Student: The target is a DUF2190 domain-containing protein from Actinomycetes, or possibly one domain of it: MSNPTFSLGELTRKAGKPVEKFRLVKETEGKIEHAGAEDFPFGVITEAAAPQTGPEDNVLAHGLPEIVRVGTTQRVVNIATDDVITAGAVVYAAADGKVSDQGSIKVGIADRAVKNGLVRVHLFHPSIFAPTAGSPAPTPAEN

The starting antibody Fv is: VH: EVQLVESGGGLVKPGGSLKLSCAASGFTVISYEMSWVRQTPEKRLEWVAMIYGKRGATYYPDSVKGRFTISRDNAKNTLYLQMSSLRSEDTAMYYCARSSIGIPFAYWGQGTLVTVSA VL: DIQMTQSPASQSASLGESVTITCLASQTIENELAWYQQKPGKSPQLLIYAASNLADGVPSRFSGSGSGTKFSFKISSLQAEDFVSYYCQQDYTQLDTFGGGTKLEIK

Structure prediction before any mutation:
Amino acid sequence: MSNPTFSLGELTRKAGKPVEKFRLVKETEGKIEHAGAEDFPFGVITEAAAPQTGPEDNVLAHGLPEIVRVGTTQRVVNIATDDVITAGAVVYAAADGKVSDQGSIKVGIADRAVKNGLVRVHLFHPSIFAPTAGSPAPTPAEN
Amino acid sequence: EVQLVESGGGLVKPGGSLKLSCAASGFTVISYEMSWVRQTPEKRLEWVAMIYGKRGATYYPDSVKGRFTISRDNAKNTLYLQMSSLRSEDTAMYYCARSSIGIPFAYWGQGTLVTVSA
Amino acid sequence: DIQMTQSPASQSASLGESVTITCLASQTIENELAWYQQKPGKSPQLLIYAASNLADGVPSRFSGSGSGTKFSFKISSLQAEDFVSYYCQQDYTQLDTFGGGTKLEIK
């Protein structure tokens, strides 16, 4: 993993539910969980995390930290998918923090085809906010 | 525990057909990139087919494209390789392999031998 | 297709020595290179993925390095069970390809 500690737009958050690496996340009351297909994601994670379940909970019990860095700005990142996605395709939010070649919520543009269950995505590429014919213009995302 | 068990290998004449099976346990085949990889008598490894995604997109190298078909039966949790128009150069040990997320060919079966000779 | 040139094809060494095996890709594959071990009569087993990451359960005497087109695989302090065959494989495209293999033999 390259230099995420110096990346603009990385924020730390507690996991509100178990989250897996390479997933899109949403924020609920300051904590994160996997985003769904109808969620515009708060960001993306590259490391797993899980909530602390009690005072005696420890890393050994589920092996995961409670706090994880979330990428919230335009970036090139691997995201899990169950679908075939080709280079240049528009990428959509899907269930369980994954992405798809179909959907209602655009999240980026594929940099290359899916391999080993991961697609490299230009997440939050500005083109995802371009209006479609006959539709109102969406609100642009912040960088 | 992830297990992959191939079957269906055997002796077949050139031009013939054969269907290989790979019974999977410990995971669901629809959820992972599944491949067939063969090892020739010269010990060279060649990837020959891959299937992925809910819709079952398939990929093949030119050496077998049009002759081999990978498929799966999600209800039986089984991967298949239908081979046709077999040639002597298709003689090999055929392995079923599963990738993991971000990790190629993380699990392999024991293989099933296919011999193509007159 | 991306061609993988693996060298040497065979290598002799003694217990406790270190050996290095090389793979060259015909074009950049970034870090998308895996290494496999194959014992006689067995299927290949993954040792290293993404050029340098050890697969679960793989001893630390195995290591990998490289990026772009040139990759190295090293075994430090050779054990008796290490004198088997090794293969590299590019994982950069949908059309996976393997190196020709290296058989490691005990002197």
């Amino acid at each position: 993993m390259s230099n995420p500690t110096f990346s603009l737009g990385e924020l730390t958050r507690k996991a509100g539910k178990p989250v897996e690496k390479f997933r899109l996340v949403k924020e609920t009351e300051g904590k994160i969980e996997h985003a769904g297909a109808e969620d515009f994601p708060f960001g993306v994670i590259t490391e797993a995390a899980a909530p602390q379940t009690g005072p005696e909970d420890n890393v050994l019990a589920h092996g995961l930290p409670e706090i994880v860095r979330v990428g919230t700005t335009q970036r090139v990142v691997n995201i899990a998918t169950d679908d075939v996605i080709t280079a240049g395709a528009v990428v959509y939010a899907a269930a369980d923090g994954k992405v798809s070649d179909q959907g209602s919520i655009k999240v980026g543009i594929a940099d290359r085809a899916v391999k080993n269950g991961l697609v490299r995505v230009h997440l939050f590429h500005p083109s995802i906010f371009a209006p479609t014919a006959g539709s109102p213009a969406p609100t642009p995302a912040e960088n | 525990e992830v297990q992959l068990v191939e079957s269906g290998g055997g002796l077949v004449k050139p031009g013939g057909s054969l269907k290989l099976s790979c019974a999977a346990s410990g995971f669901t085949v629809i959820s992972y990139e599944m491949s067939w990889v063969r090892q020739t008598p010269e010990k060279r490894l060649e990837w020959v087919a891959m299937i992925y995604g809910k819709r079952g997109a398939t990929y093949y190298p030119d050496s077998v494209k049009g002759r081999f078909t990978i498929s799966r039966d999600n209800a039986k949790n089984t991967l298949y390789l239908q081979m046709s128009s077999l040639r002597s150069e298709d003689t090999a040990m055929y392995y079923c392999a599963r990738s993991s997320i971000g990790i190629p060919f993380a699990y392999w079966g024991q293989g099933t031998l296919v011999t193509v000779s007159a | 297709d991306i061609q993988m040139t693996q060298s040497p094809a065979s290598q002799s060494a003694s217990l406790g020595e270190s050996v290095t095996i090389t793979c060259l890709a015909s074009q950049t594959i970034e870090n998308e290179l895996a290494w496999y071990q194959q014992k006689p009569g067995k299927s290949p087993q993954l040792l290293i993925y993404a050029a340098s990451n050890l697969a679960d359960g793989v001893p630390s005497r195995f290591s990998g390095s490289g990026s772009g087109t040139k990759f190295s695989f090293k075994i430090s302090s050779l054990q008796a069970e290490d004198f088997v065959s090794y293969y590299c494989q590019q994982d950069y495209t949908q059309l996976d390809t393997f190196g020709g293999g290296t058989k490691l033999e005990i002197k």

Where do they meet?

Tutor: Mainly at target loops spanning Asp82 to Val84, Asp101 to Gln102 and Arg112 to Gly117, beside strand residues including Ala80, Leu118 and Arg120. All the complexes are computer models, so every binding outcome is a prediction. Numbering runs sequentially along each chain. Antibody residues carry VH or VL, and the rest belong to the target.

Student: Each candidate is compared with the parent sequence, the best so far. What does VH Y59R + VL D91Y do?

Tutor: The predicted effect is positive, and this becomes the parent sequence. In CDR-L3, VL Tyr91 only grazes Lys115 and Asn116, giving up the aspartate's salt bridge and hydrogen bond, while VL Thr93 gains a backbone hydrogen bond to Lys115. VH Arg59, in CDR-H2, makes no lasting contact. With other bonds also lost, the contacts don't readily explain the gain.

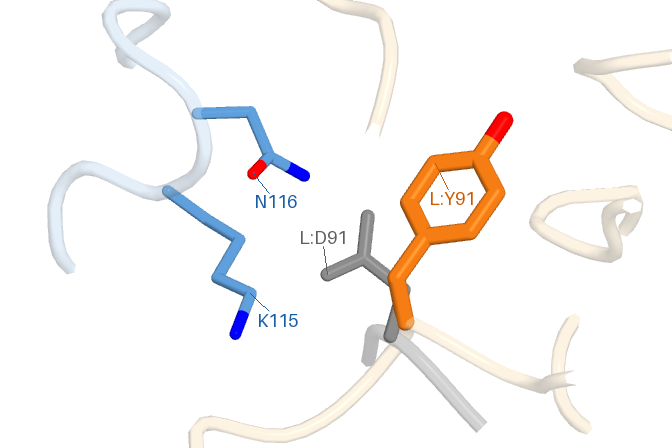
VL D91Y beside Lys115 and Asn116, with the old side chain gray, the new one orange and target residues blue. The close-ups each come from a single predicted structure, whose polar contacts are dashed; the text goes by what most predictions agree on, which may be fewer bonds.

Student: What about VH E33Y + VH S99V + VL T93K?

Tutor: A large predicted loss, with no reliable placement on the target. In the parent, VH Glu33 (CDR-H1) and VH Ser99 (CDR-H3) hydrogen-bond to Asn116, and VL Thr93 to Lys115. Valine lacks serine's hydroxyl and tyrosine may crowd the loop, but the causes can't be separated.

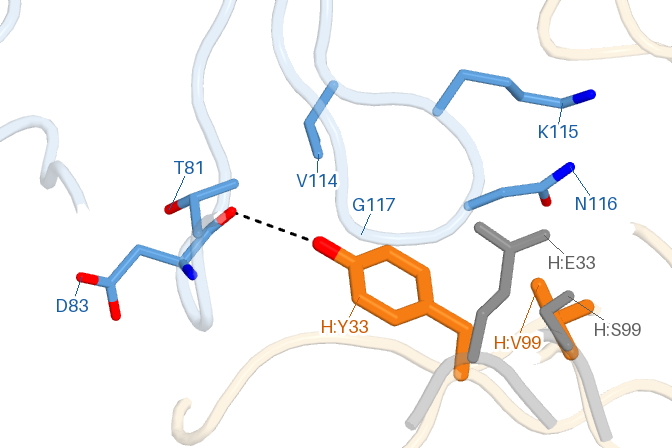
VH E33Y + VH S99V near Lys115, Asn116 and Gly117.

Student: And VH G102R + VL Y92W?

Tutor: The predicted effect is strongly negative, and the complex becomes uncertain. VL Tyr92 only brushes Arg112 in the parent, but VH Gly102 in CDR-H3 bonds backbone to backbone with Asn116. Such a close approach may leave no room for a side chain.

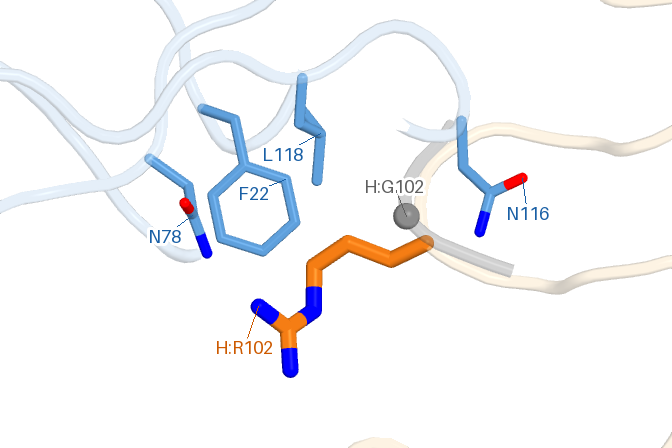
VH G102R near Phe22, Asn116 and Leu118.

Student: How does VH Y52W + VH G102F fare?

Tutor: It brings a large predicted loss and no dependable pose. The parent's VH Tyr52, in CDR-H2, hydrogen-bonds to the Thr81 backbone and rests against Asp82, Val114 and Gly117. Either enlarging that ring or filling the glycine's space could be responsible.

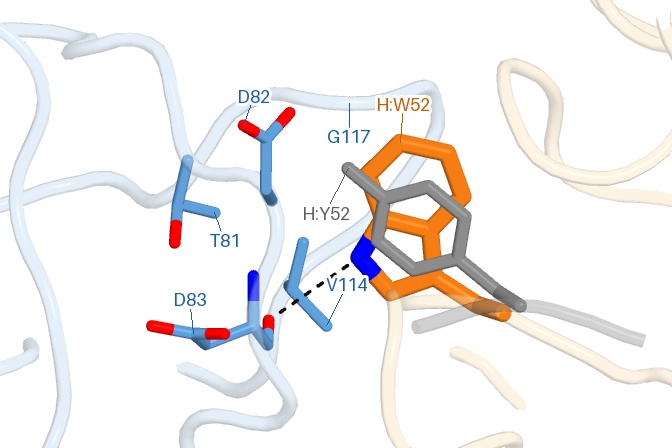
VH Y52W near Thr81, Asp82, Val114 and Gly117.

Student: What happens with VH S100T + VL Y91E + VL D96W?

Tutor: The predicted loss is large, leaving the binding arrangement unresolved. VH Ser100 and VL Tyr91 touch the target only lightly in the parent, whereas VL Asp96 forms a salt bridge with Lys115. Tryptophan cannot supply that charge, and the new glutamate may be poorly placed to substitute.

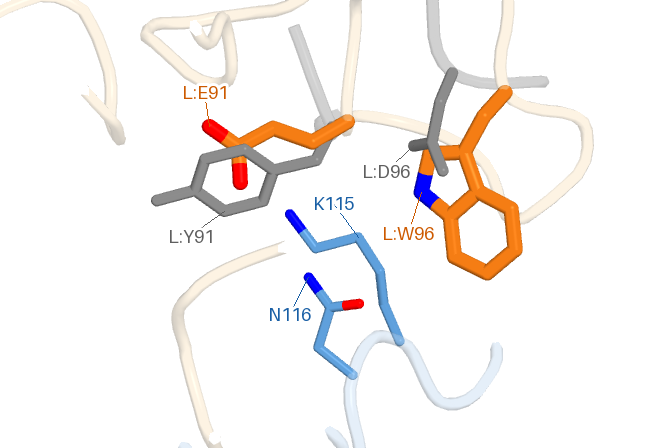
VL Y91E + VL D96W beside Lys115 and Asn116.

Student: And VH K54N + VL Q94F?

Tutor: A large predicted loss. VH position 54 skims Asp82 either way. VL Gln94 hydrogen-bonds to the Val114 backbone, but phenylalanine has no polar group and merely grazes Lys115. The VL Thr93 bond disappears too, suggesting that CDR-L3 loses its hold on this loop.

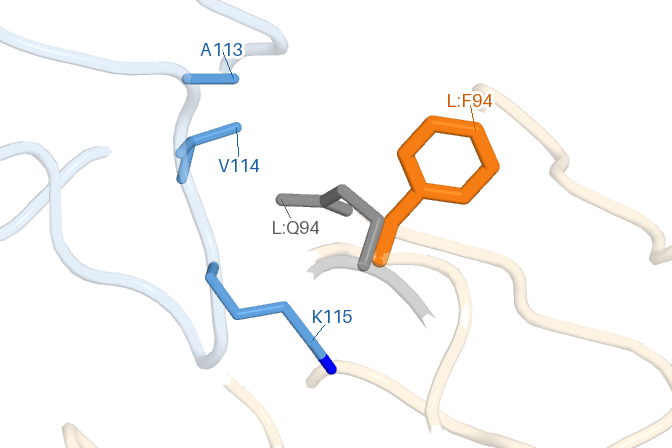
VL Q94F beside Ala113, Val114 and Lys115.

Student: What does VH G102L + VL E30Q + VL Y91L give?

Tutor: A strongly negative predicted effect, without a trustworthy pose. Leucine adds bulk where VH Gly102 meets Asn116, and glutamine removes the charge that pairs VL Glu30, in CDR-L1, with Arg120. The lightly touching VL Tyr91 ring goes as well, so the blame stays open.

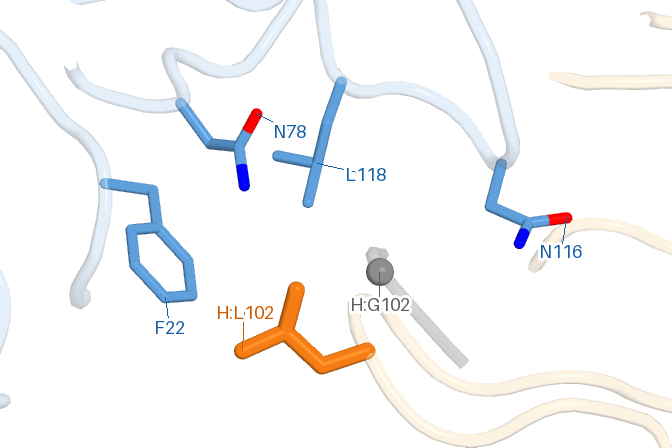
VH G102L near Phe22, Asn116 and Leu118.

Student: How about VH Y52W + VH S100D + VL T93G?

Tutor: The predicted effect is neutral, so the parent sequence stays. VH Trp52 extends its packing to Asp83 and Val84 and bonds to the backbone of Asp83 instead of Thr81. VH Asp100 still just brushes Asn116. VL Gly93 keeps the bond to Lys115, which uses its backbone, but the VL Gln94 bond and some CDR-H3 packing vanish. Since tryptophan can fit here, suspicion for the earlier loss shifts toward VH G102F.

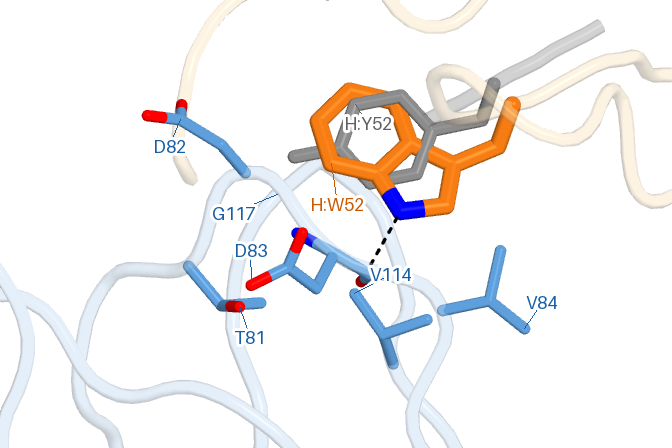
VH Y52W near Asp82, Asp83, Val84 and Val114.

Student: And VH Y52P + VH G102K?

Tutor: The predicted effect is sharply negative, with no credible complex. Proline removes the aromatic ring that lies against Val114, and lysine puts a long side chain at the close backbone contact with Asn116. Either could be enough.

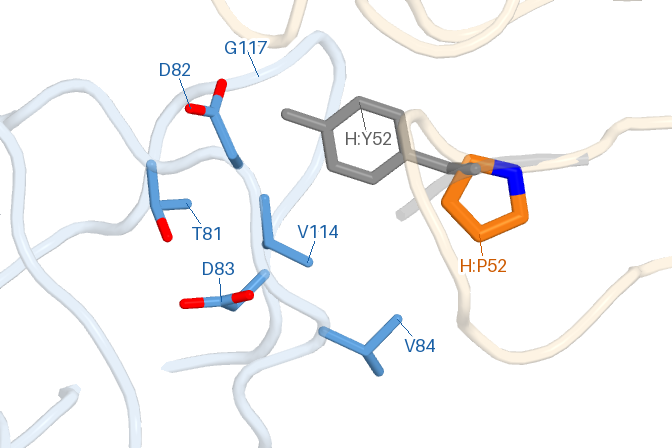
VH Y52P, overlaid on the parent's pose, near Asp82, Val84 and Val114.

Student: What comes of VH Y52H + VH I101L + VL Q94Y?

Tutor: A predicted loss. VH His52 bonds to the Asp83 backbone but keeps only Val114 from tyrosine's packing. VH Leu101 adds Phe22 and Ala80 to isoleucine's contacts with Gly117 and Leu118. VL Tyr94, like phenylalanine, loses the Val114 bond, and the VL Thr93 bond goes with it. Those losses may outweigh the wider hydrophobic contact.

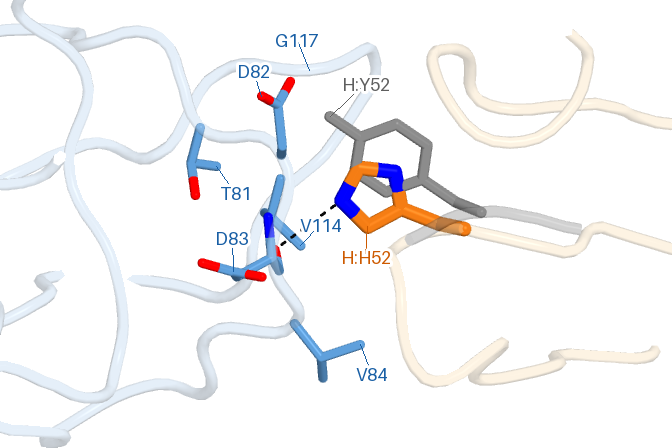
VH Y52H near Asp83 and Val114.

Student: And VH Y52Q + VH G53L + VL Y92R?

Tutor: A large predicted loss, and the pose is undetermined. Glutamine removes the ring against Val114, leucine adds bulk where VH Gly53 skims Asp82 and Val84, and VL Arg92 could bring positive charge near Arg112. All are plausible costs.

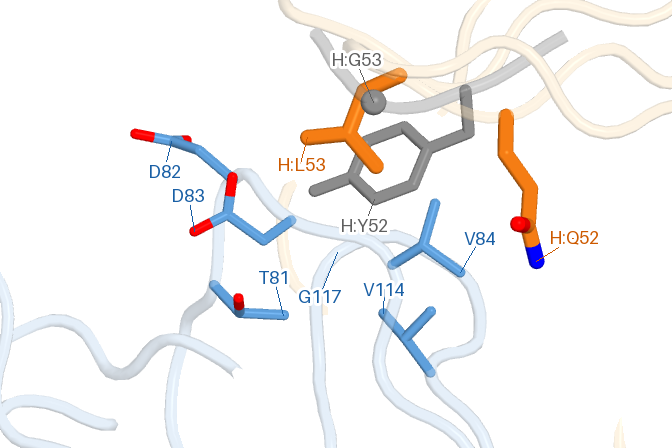
VH Y52Q + VH G53L near Asp82, Val84 and Val114.

Student: What does VH E33R + VH R55K + VL Y91D do?

Tutor: Its predicted effect is strongly negative, with no convincing placement. Lysine keeps the charge that VH Arg55 offers Asp101, and VL Asp91 restores a starting residue. That makes VH Arg33 the likeliest suspect, since it replaces a hydrogen-bond partner of Asn116 with a long positive side chain near Lys115.

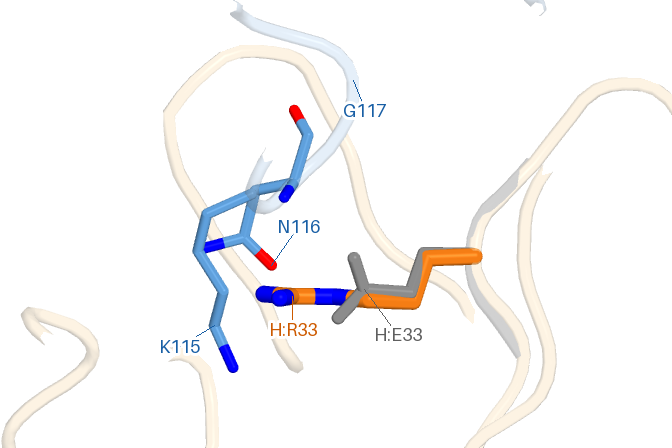
VH E33R, overlaid on the parent's pose, near Lys115 and Asn116.

Student: How does VH G102T + VH I103Y + VL E32Y turn out?

Tutor: As a large predicted loss, again without a settled complex. Both VH replacements add bulk beside Asn116, which VH Ile103 only grazes in the parent. In CDR-L1, tyrosine cannot reproduce the salt bridge between VL Glu32 and Arg112.

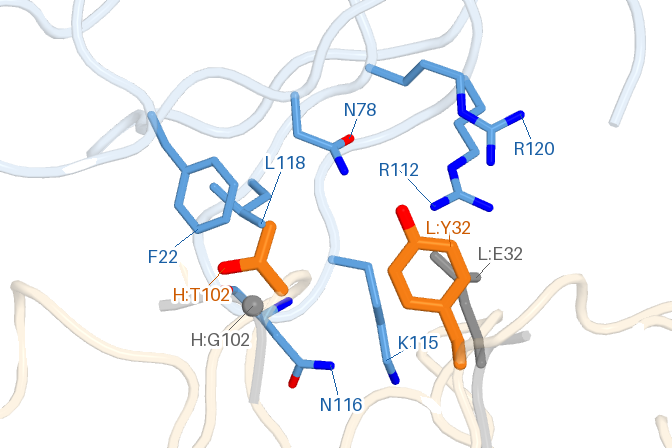
VH G102T + VL E32Y, overlaid on the parent's pose, near Arg112 and Asn116.

Student: And VH I103Q + VL D96Q?

Tutor: The predicted loss is large, and no reliable pose emerges. VH position 103 has little target contact to lose, so I suspect the removal of VL Asp96. Glutamine can hydrogen-bond, but it cannot balance the charge of Lys115.

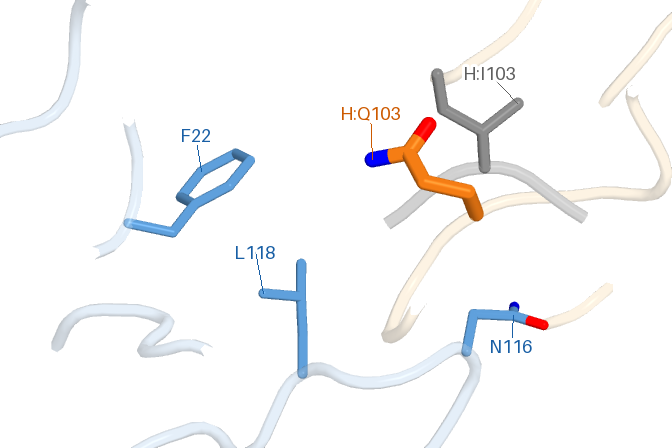
VH I103Q, overlaid on the parent's pose, near Phe22, Asn116 and Leu118.

Student: What about VH E33T + VH Y52F?

Tutor: A predicted gain, and both replacements enter the parent sequence. VH Thr33 gives up the bond to Asn116 and only brushes it and Gly117. VH Phe52, lacking the hydroxyl, loses the Thr81 bond and nestles against Val84 and Val114, which suit a nonpolar ring. Backbone bonds form from VH Lys54 to Asp82 and from VL Tyr91 to Lys115. The smaller side chains may let the loops settle closer, though neither earns the credit alone.

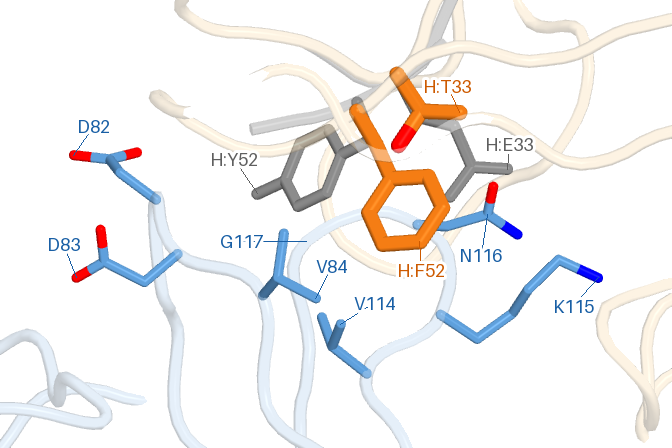
VH E33T + VH Y52F near Val84, Val114, Asn116 and Gly117.

Student: And VH R55K + VH I103V + VL L95V?

Tutor: The predicted effect is positive, making this the parent sequence. VH Lys55 keeps the salt bridge to Asp101 but drops arginine's bond to the Val84 backbone. VH Val103 still grazes Asn116, and VL position 95 still has no stable target contact. VH Ile101 now reaches Ala80, hinting at a subtly better fit, but the contacts explain little more.

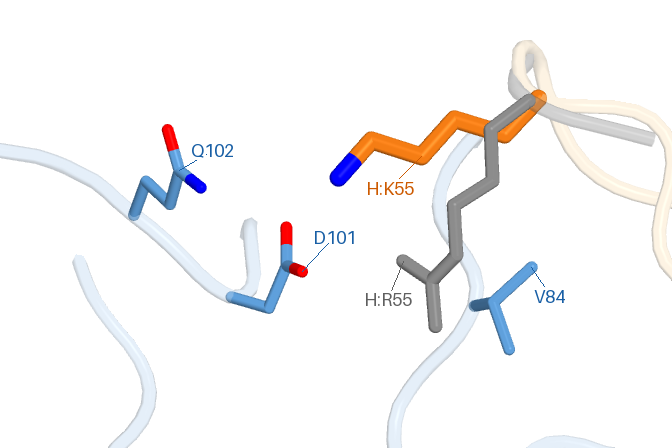
VH R55K near Val84, Asp101 and Gln102.

Student: What does VH F52Y + VH P104T do?

Tutor: It gives a large predicted loss. VH Tyr52 keeps the packing on Val84 and Val114, and VH Thr104 brushes Asn116 as proline does. VH Ser99 gains a hydrogen bond to Asn116, while VH Ile101 leaves Ala80. These small shifts don't account for so large a drop. Earlier parents tolerate the tyrosine, so losing proline's rigidity in CDR-H3 is a possible cause.

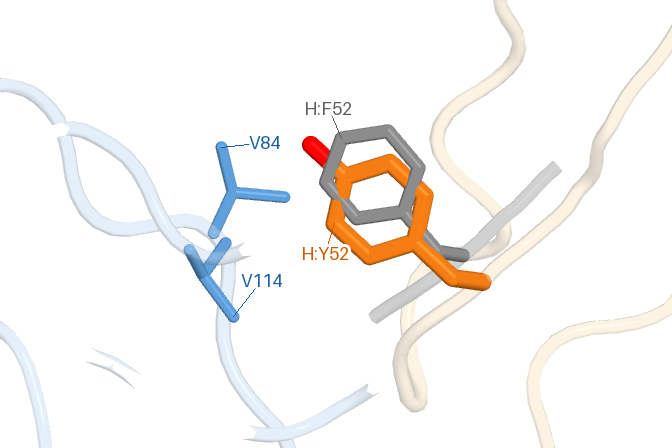
VH F52Y beside Val84 and Val114.

Student: Which design comes out best overall?

Tutor: The one carrying VH E33T + Y52F + R55K + Y59R + I103V and VL D91Y + L95V. It has a confidently modelled interface and a large predicted gain over the start: VH: EVQLVESGGGLVKPGGSLKLSCAASGFTVISYTMSWVRQTPEKRLEWVAMIFGKKGATRYPDSVKGRFTISRDNAKNTLYLQMSSLRSEDTAMYYCARSSIGVPFAYWGQGTLVTVSA VL: DIQMTQSPASQSASLGESVTITCLASQTIENELAWYQQKPGKSPQLLIYAASNLADGVPSRFSGSGSGTKFSFKISSLQAEDFVSYYCQQYYTQVDTFGGGTKLEIK

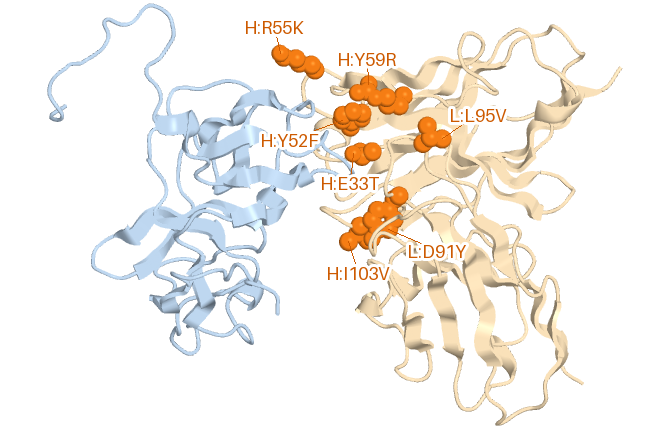
The final complex, with the target pale blue, the binder pale orange and side chains that differ from the start as orange spheres.

Student: So what does this target want from a binder?

Tutor: The predictions favor a close hold on the loop from Val114 to Asn116, through the backbones of VH Gly102, VL Tyr91 and VL Thr93 and a hydrogen bond from VL Gln94. They favor complementary charges around it: VL Glu30 for Arg120, VL Glu32 for Arg112, VL Asp96 for Lys115, and VH Lys54 and VH Lys55 for Asp83 and Asp101. The nonpolar patches suit an aromatic ring at VH 52, against Val84 and Val114, and an aliphatic side chain at VH 101, against Ala80 and Leu118.

The models argue against any side chain at VH 102, tyrosine or arginine at VH 33, aromatic rings at VL 94, removing those VL acidic charges and, more tentatively, replacing VH Pro104. Every candidate combines replacements, so these preferences are inferences, and firmest where a pattern recurs, as at VH Gly102.